# An antibody Fv against an Alcanivorax response regulator

The binder covers a patch of short strands and loops on a DNA-binding response regulator from unclassified Alcanivorax, possibly a single domain of it. The patch mixes aromatic, aliphatic and charged side chains. All structures and binding changes here are computed, and none has been checked by measurement.

Target sequence: MRCALERVRPEEPQWESVGKLVLCDHSMAAFYQETDLGLTNTEFRLLQVLLEHRGAVLSKPFLYQAVLHRGCGRHDRSLDLHISHVRRKLRDAGAAESAVRTVWGQGYPLITDNL

Starting Fv: VH: QVQLQQSGADLVRPGASVKLSCTASGFKYNYLYIHWVKQRPEQGLEWIGRIDLSSGEAKYAPKFQDKATLTADTSSNTAYLQLSSLTSEDTAVYYCGRLAPEPSWGQGTTLTVSS VL: DIVMTQSQKLMSTSVGDRVSITCKASQIVGRNVAWYQQKPGQSPKPLIYLAKNRDTGVPDRFTGSGSGTDFTLTINNVQSDDLADYFCLQSQQLPVTFGAGTKLELK

This is the structural model for those sequences.
Amino acid sequence: MRCALERVRPEEPQWESVGKLVLCDHSMAAFYQETDLGLTNTEFRLLQVLLEHRGAVLSKPFLYQAVLHRGCGRHDRSLDLHISHVRRKLRDAGAAESAVRTVWGQGYPLITDNL
Amino acid sequence: QVQLQQSGADLVRPGASVKLSCTASGFKYNYLYIHWVKQRPEQGLEWIGRIDLSSGEAKYAPKFQDKATLTADTSSNTAYLQLSSLTSEDTAVYYCGRLAPEPSWGQGTTLTVSS
Amino acid sequence: DIVMTQSQKLMSTSVGDRVSITCKASQIVGRNVAWYQQKPGQSPKPLIYLAKNRDTGVPDRFTGSGSGTDFTLTINNVQSDDLADYFCLQSQQLPVTFGAGTKLELK
């Protein structure tokens, strides 16, 4: 018996948005207004995780697991580099303020007030 | 899904002006650019310009800067294309559209300029 | 202005064939290319965005490829419903510019 399959809805693209920022999961593309941010796959997933928890300060250990699928090594700066790249690409697309903040000693939130 | 409803076909005399409308609905974002495009069989598709429905800011192709005026009514989510000093060269189908994300196009408005 | 060139204006094909429609930009447009389908009396229907991503509801027999200046729309297993005009556009810089189109007709 497969009752749920008999009424399967058509696949729709997954769009997540806040303000002028739009993320398309199908294409792994993010736009600010009509401007493609040009994110790498890792940067897209980082922004996606931040958007899913908007306003919450996400710790480095959490983000390493959620985005990079590994723990944070000693002297590991990969997450910080991805954060820096996402910030730059957001700014270059016209987000006038850095929406990705640093909360020292705690982690990174996406602040959506000016998006 | 963004839906774009355009005004009906129009028949006008040379030298007159006309104002075409495009009403947007069903969008999920705080912004919407509306693009305007002219289509003639021999000339293909030509971009006229775009307008930001939220701010009213418009940009034009150089060819159309003296022919077209783009305006918007943000309270009704309607964009307008005004064409002035009409000639037979302005006889065409005019489309309004959204290019990204989630491309969508209106049904087109046929304008006929005839004496 | 960036010129988008579709070198073939008319292509004849048969149901079940594989067809490739090309589009060349006069300067680098990265991946900011879209493909549209248009039938007589209808508005343009989106097929591909960002050079290779299918729009909602587009069958997977439609594929886009390319980057930079050279782009291709490939239709596998052509159906009679695919007989239409196909054109590319670039949105890398204003003004947005369009290819002249390629008409696909049944042989």
């Amino acid at each position: 018996m497969r009752c749920a399959l008999e009424r399967v809805r058509p696949e729709e693209p997954q769009w997540e948005s806040v303000g002028k920022l739009v993320l398309c999961d199908h294409s792994m593309a993010a736009f600010y207004q009509e401007t493609d941010l040009g994110l790498t796959n890792t940067e897209f997933r980082l922004l996606q995780v931040l958007l899913e928890h908007r306003g919450a300060v996400l710790s480095k250990p959490f983000l390493y697991q959620a985005v990079l699928h590994r723990g944070c090594g000693r002297h590991d700066r990969s997450l910080d580099l991805h954060i820096s790249h996402v910030r730059r690409k957001l700014r270059d697309a016209g987000a006038a303020e850095s929406a990705v903040r640093t909360v020292w000693g705690q982690g990174y939130p996406l602040i959506t007030d000016n998006l | 899904q963004v839906q774009l409803q355009q005004s009906g076909a129009d028949l006008v005399r040379p030298g007159a002006s006309v104002k075409l409308s495009c009403t947007a609905s069903g969008f999920k974002y705080n912004y919407l650019y509306i693009h305007w495009v002219k289509q003639r069989p021999e000339q293909g598709l030509e971009w006229i310009g775009r307008i930001d429905l939220s701010s009213g800011e418009a940009k034009y192709a150089p060819k159309f800067q003296d022919k077209a005026t783009l305006t918007a009514d943000t309270s009704s989510n309607t964009a307008y294309l005004q064409l002035s000093s009409l000639t037979s060269e302005d006889t065409a189908v005019y489309y309004c559209g959204r290019l990204a994300p989630e491309p969508s196009w209106g049904q087109g408005t046929t304008l006929t300029v005839s004496s | 202005d960036i010129v988008m060139t579709q070198s073939q204006k008319l292509m004849s094909t048969s149901v079940g064939d594989r067809v490739s429609i090309t589009c060349k930009a006069s300067q680098i447009v990265g991946r900011n290319v879209a493909w549209y389908q248009q039938k007589p009396g209808q508005s343009p229907k989106p097929l591909i965005y960002l050079a290779k991503n299918r729009d909602t509801g587009v069958p997977d027999r439609f594929t886009g490829s390319g980057s930079g200046t050279d782009f291709t729309l490939t239709i596998n297993n052509v159906q009679s419903d695919d007989l239409a005009d196909y054109f590319c556009l670039q949105s890398q810089q204003l003004p947005v510019t369009f290819g002249a189109g390629t008409k696909l007709e049944l042989k």

Numbering runs sequentially along each chain, and binder residues are marked heavy or light. Each step mutates the parent sequence, the best design up to that point.

## The periphery and heavy CDR3

Q: Heavy Lys28 grazes target Ser17, and light Thr56 grazes target Glu11. What follows from heavy K28L + light T56N?

A: Predicted binding is about unchanged, so the parent sequence stays. The leucine finds no steady partner and the asparagine only brushes target Ala4 and Glu6, suggesting that both positions contribute little.

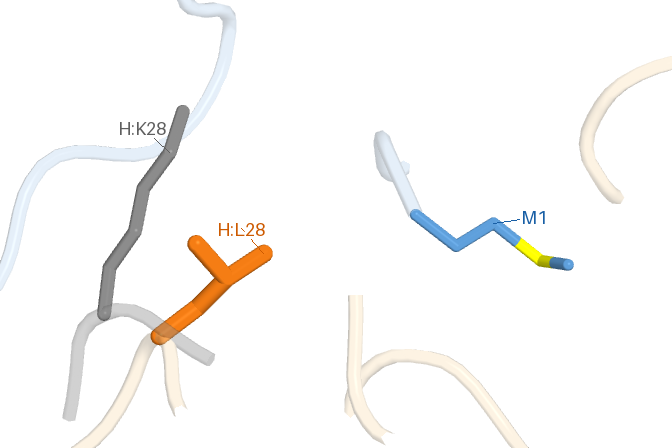
Heavy K28L near target Met1, with the old side chain gray, the new one orange and the target blue. Here and below, any dashes link polar atoms that lie close in one sampled model; some don't hold up in repeat predictions, and the text doesn't count them.

Q: Heavy Ala100 lies against target Phe31, while heavy Glu102 touches and hydrogen-bonds to target Trp15. How does heavy A100Q + E102Q fare?

A: The pair is computed to be favorable and enters the parent sequence. Heavy Gln100 reaches target Glu34 as well as Phe31, and heavy Gln102 meets target Pro13. Longer reach, or less negative charge facing an acidic patch, may outweigh the lost hydrogen bond.

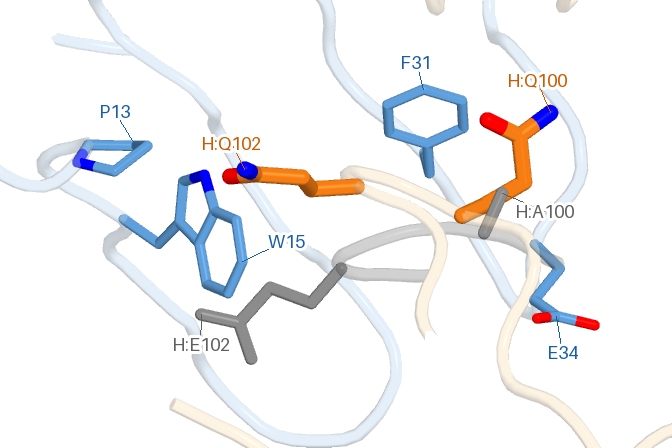
Heavy A100Q + E102Q with target Pro13, Trp15, Phe31 and Glu34.

## Around target Gln33 and Glu34

Q: Heavy Tyr33 rests on target Gln33 and Glu34, and heavy Gln102 on target Pro13. What does heavy Y33S + Q102V do?

A: This variant is predicted to bind worse. The valine keeps Pro13, but the serine reaches only Glu34, and heavy Asp52 loses its salt bridge to target Lys20. Removing the ring plausibly leaves a gap.

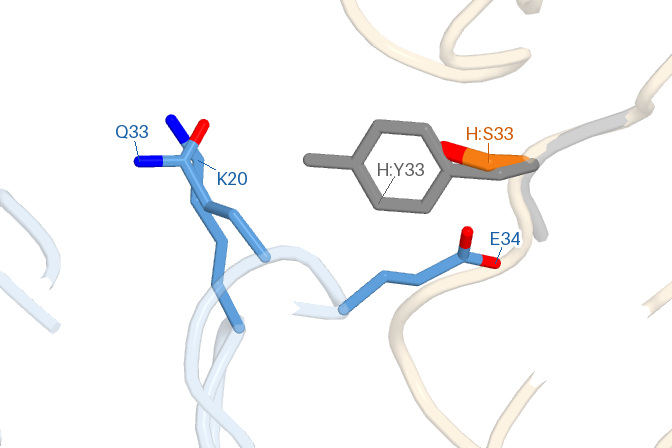
Heavy Y33S with target Lys20, Gln33 and Glu34.

Q: What if that tyrosine, lying over target Gln33 and Glu34, is changed alone by heavy Y33R?

A: The computed effect is roughly neutral, and the tyrosine stays. In a shifted pose, the arginine position hydrogen-bonds with target Gln33, Glu34 and Thr35, while heavy His35 and Arg50 let go of Glu34. The gains and losses seem to cancel.

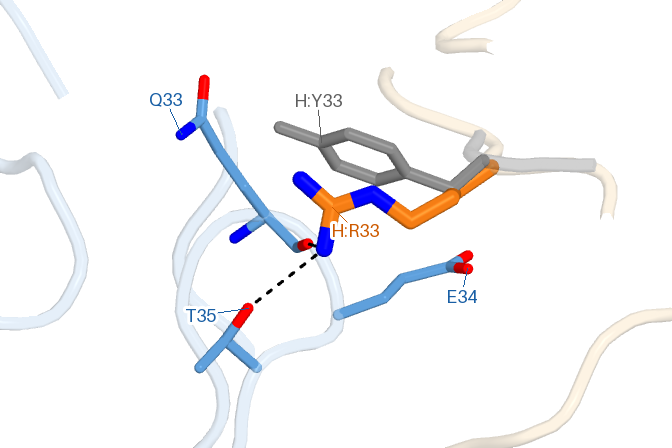
Heavy Y33R with target Gln33, Glu34 and Thr35, the old binder laid onto the new pose.

## Across the strands and the acidic loop

Q: Light Asn32 hydrogen-bonds to target Asp36, and light Leu50 touches target Phe31. What comes of light N32F + L50F?

A: The step is computed to be strongly unfavorable. No reliable pose emerges, so new contacts are unknown. Phenylalanine cannot supply the hydrogen bond, and either ring might crowd the interface.

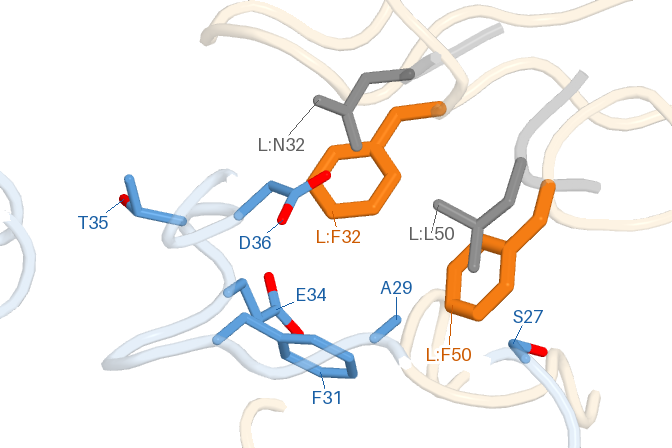
Light N32F + L50F with target Ser27, Ala29, Phe31, Glu34, Thr35 and Asp36.

Q: Heavy Tyr31 contacts target Val22, and heavy Arg98 contacts target Trp15. Heavy Arg50 bonds to target Glu34 and the Gln33 backbone. How does heavy Y31F + R50Y + R98Y compare?

A: It is predicted to bind far worse. The phenylalanine keeps Val22 and adds target Ser17, but heavy Tyr50 touches Glu34 without a salt bridge, and heavy Tyr98 only skims Trp15. The missing arginines are the likelier cause.

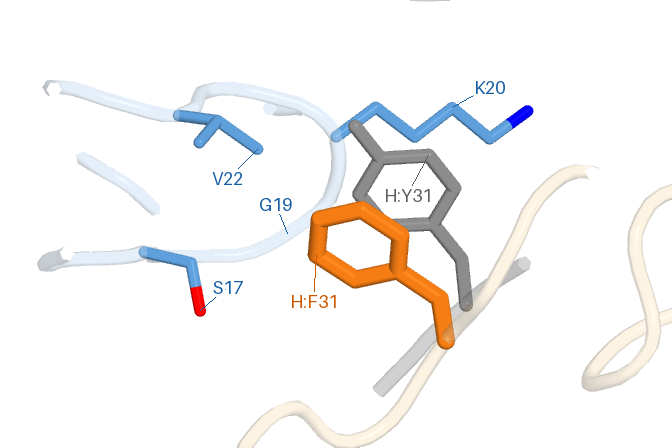
Heavy Y31F with target Ser17, Gly19, Lys20 and Val22.

Q: Heavy Ser54 brushes target Lys20, and heavy Pro101 sits against target Trp15 and Phe31. What is the effect of heavy S54Y + P101A?

A: Much worse binding is predicted, and the complex cannot be placed with confidence. Alanine may sacrifice the proline's rigidity and fit against the rings, though the added tyrosine could also interfere.

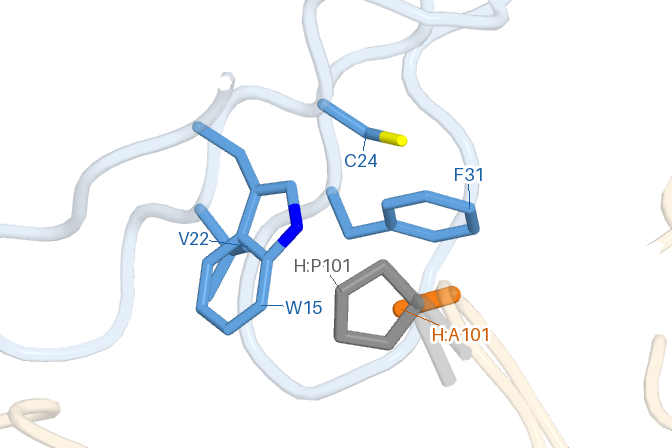
Heavy P101A with target Trp15, Val22, Cys24 and Phe31.

Q: Heavy Arg50 pairs with target Glu34, and light Asn32 with target Asp36. What happens with heavy R50Y + light N32Y?

A: The combination is computed to be highly unfavorable, with no trustworthy pose. Both carboxylates lose their usual partners, which bulky rings probably replace poorly.

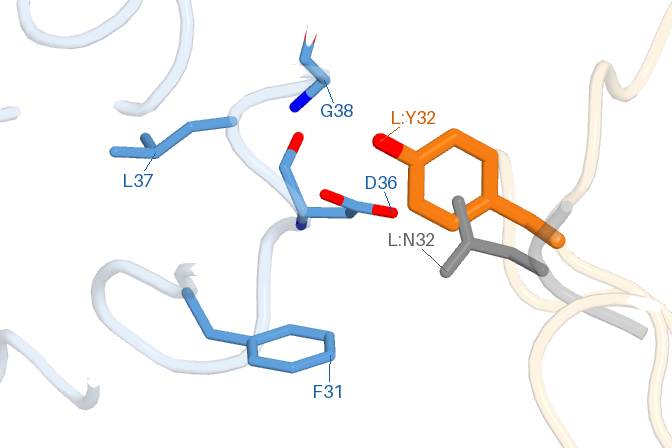
Light N32Y, laid onto the earlier design's pose, with target Phe31, Asp36, Leu37 and Gly38.

## Light CDR3 and the neighboring loops

Q: Light Val96 has no steady contact with the target. What does light V96Y bring?

A: The mutant is predicted to bind better and becomes the parent sequence. The tyrosine only grazes target Glu34, too little to explain the gain. It may fill space or steady nearby loops.

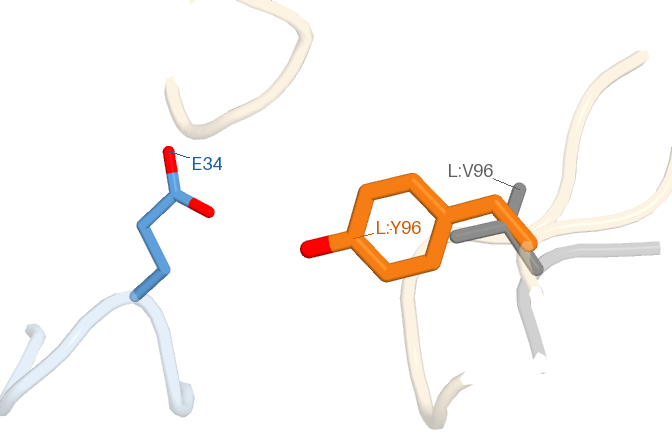
Light V96Y with target Glu34.

Q: Heavy Tyr33 covers target Gln33 and Glu34, and heavy Asp52 forms a salt bridge with target Lys20. How does heavy Y33S + D52E turn out?

A: The change is computed to be unfavorable. The serine hydrogen-bonds to Glu34 but leaves Gln33, and the glutamate finds no stable partner despite keeping the charge. Both serine variants hint that heavy position 33 needs size.

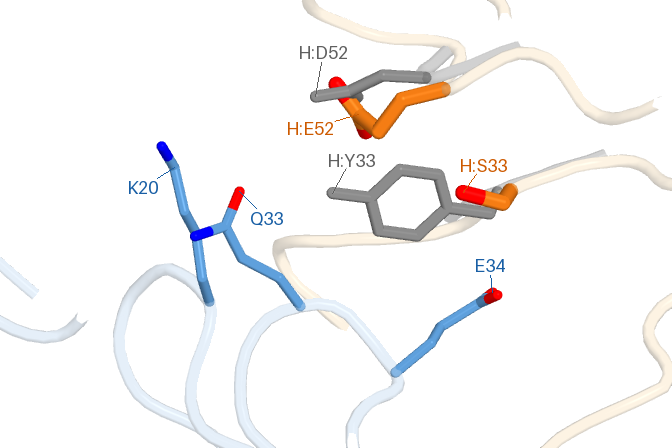
Heavy Y33S + D52E with target Lys20, Gln33 and Glu34.

Q: Heavy Tyr29 spans target Trp15, Ser17 and Val22, while light Asn32 bonds to target Asp36. What results from heavy Y29F + light N32Y?

A: Binding is predicted to be far worse, and no dependable pose appears. Every variant with a ring at light position 32 behaves this way, which implicates that site, although it is never mutated alone.

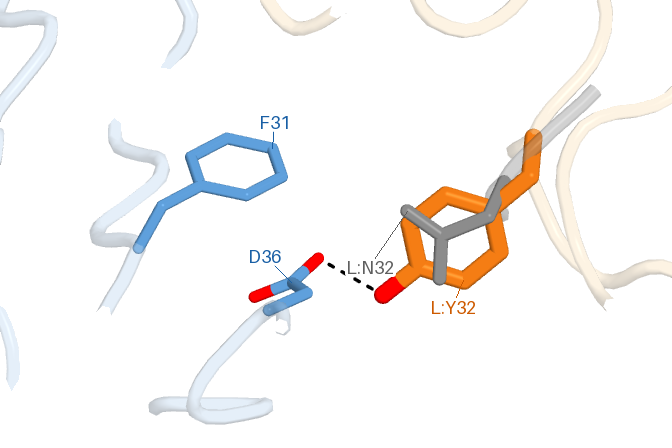
Light N32Y with target Phe31 and Asp36.

Q: Heavy Arg50 forms a salt bridge with target Glu34, and heavy Arg98 touches target Trp15. Where does heavy R50M + R98F lead?

A: This pair is predicted to bind worse. Methionine still touches Glu34 but offers no charge, and the phenylalanine makes no lasting contact. As with the tyrosine replacements, losing positive charge beside an acidic surface is a plausible cost.

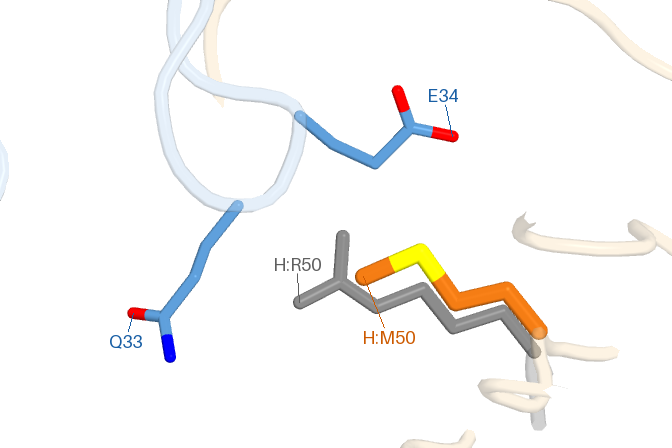
Heavy R50M with target Gln33 and Glu34.

## Heavy CDR1 and target Val22

Q: Heavy Tyr31 touches target Lys20 and Val22, whereas light Ser91 and Leu94 have no steady target contact. What does heavy Y31F + light S91T + L94F do?

A: The set is computed to be favorable and joins the parent sequence. The pose shifts, and heavy Phe31 adds target Gln33. Heavy Tyr33 now hydrogen-bonds to Gln33, and heavy Gln100 to the backbone of target Glu34, although the heavy Asp52 salt bridge goes. Light Phe94 brushes Glu34, and light Thr91 makes no steady contact. Better overall seating may explain the gain, with no single mutation isolated.

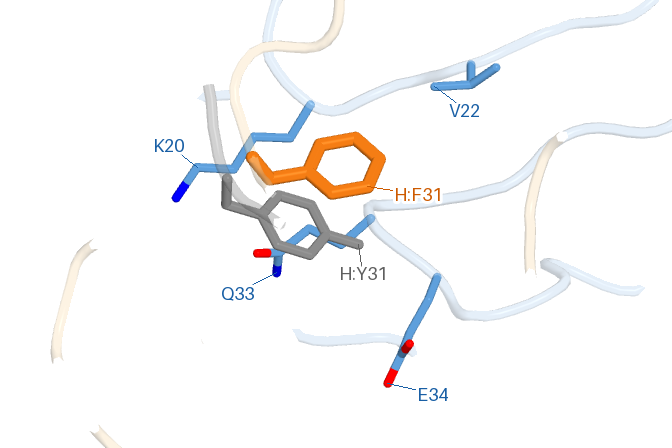
Heavy Y31F with target Lys20, Val22, Gln33 and Glu34, the old binder laid onto the new pose.

Q: Heavy Phe31 contacts target Lys20, Val22 and Gln33, and heavy Gln102 now touches target Trp15. What about restoring the starting residues with heavy F31Y + Q102E?

A: The reversal is predicted to bind worse. The glutamate regains its hydrogen bond to Trp15, but the tyrosine loses Gln33. Either the hydroxyl or the returning negative charge could be responsible.

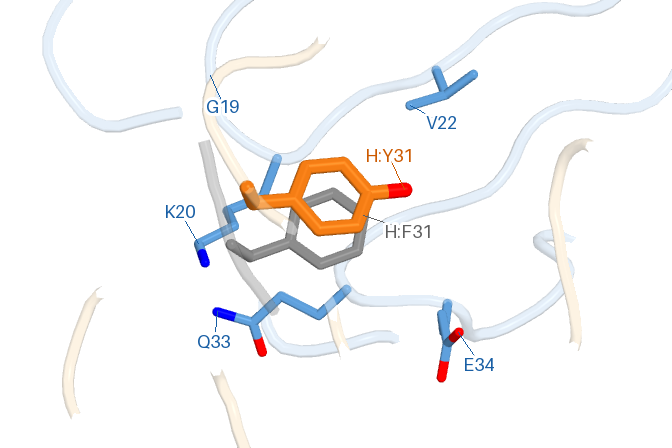
Heavy F31Y with target Gly19, Lys20, Val22, Gln33 and Glu34.

Q: Heavy Tyr29 rests on target Ser17 and Val22, heavy Asn30 skims target Gly19 and Lys20, and light Gln92 has no steady partner. How does heavy Y29F + N30D + light Q92E fare?

A: It is computed to be unfavorable. The phenylalanine trades Ser17 for target Trp15, the aspartate meets Gly19, and the glutamate stays unengaged. Heavy Gln100 loses target Glu34, and light Leu50 loses target Asp36. Added negative charge may be at fault.

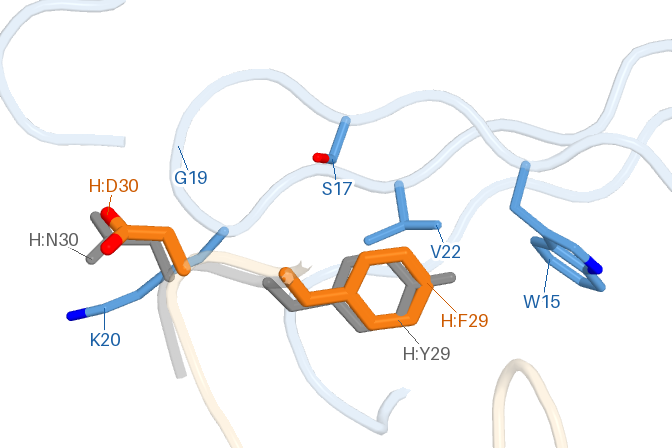
Heavy Y29F + N30D with target Trp15, Ser17, Gly19, Lys20 and Val22.

## The whole interface

The best design carries heavy Y31F + A100Q + E102Q and light S91T + L94F + V96Y. It is predicted to bind far better than the start, with a confidently modelled interface.

Final Fv: VH: QVQLQQSGADLVRPGASVKLSCTASGFKYNFLYIHWVKQRPEQGLEWIGRIDLSSGEAKYAPKFQDKATLTADTSSNTAYLQLSSLTSEDTAVYYCGRLQPQPSWGQGTTLTVSS VL: DIVMTQSQKLMSTSVGDRVSITCKASQIVGRNVAWYQQKPGQSPKPLIYLAKNRDTGVPDRFTGSGSGTDFTLTINNVQSDDLADYFCLQTQQFPYTFGAGTKLELK

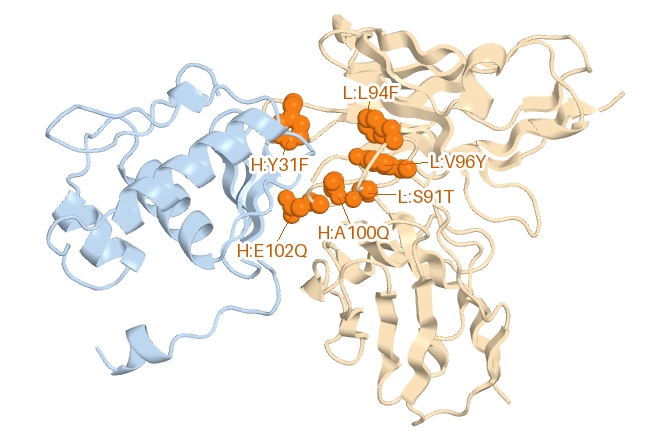
The final complex, target pale blue and binder pale orange, with side chains that differ from the start as orange spheres.

Over target Trp15, Val22 and Phe31, the predictions favor close nonpolar contact from heavy Pro101, flanked by rings at heavy positions 29 and 31 and by light Tyr49 and Leu50. They favor neutral glutamines at heavy positions 100 and 102.

The acidic loop calls for polar and positive partners: heavy His35 and Arg50 for target Glu34, and light Arg31 for target Asp36. A large side chain suits heavy position 33, and tyrosine suits light position 96.

The predictions disfavor variants that replace light Asn32 with a ring, strip heavy Arg50 and Arg98, shrink heavy Tyr33 or Pro101, or add negative charge, though each of these warnings rests on combined mutations.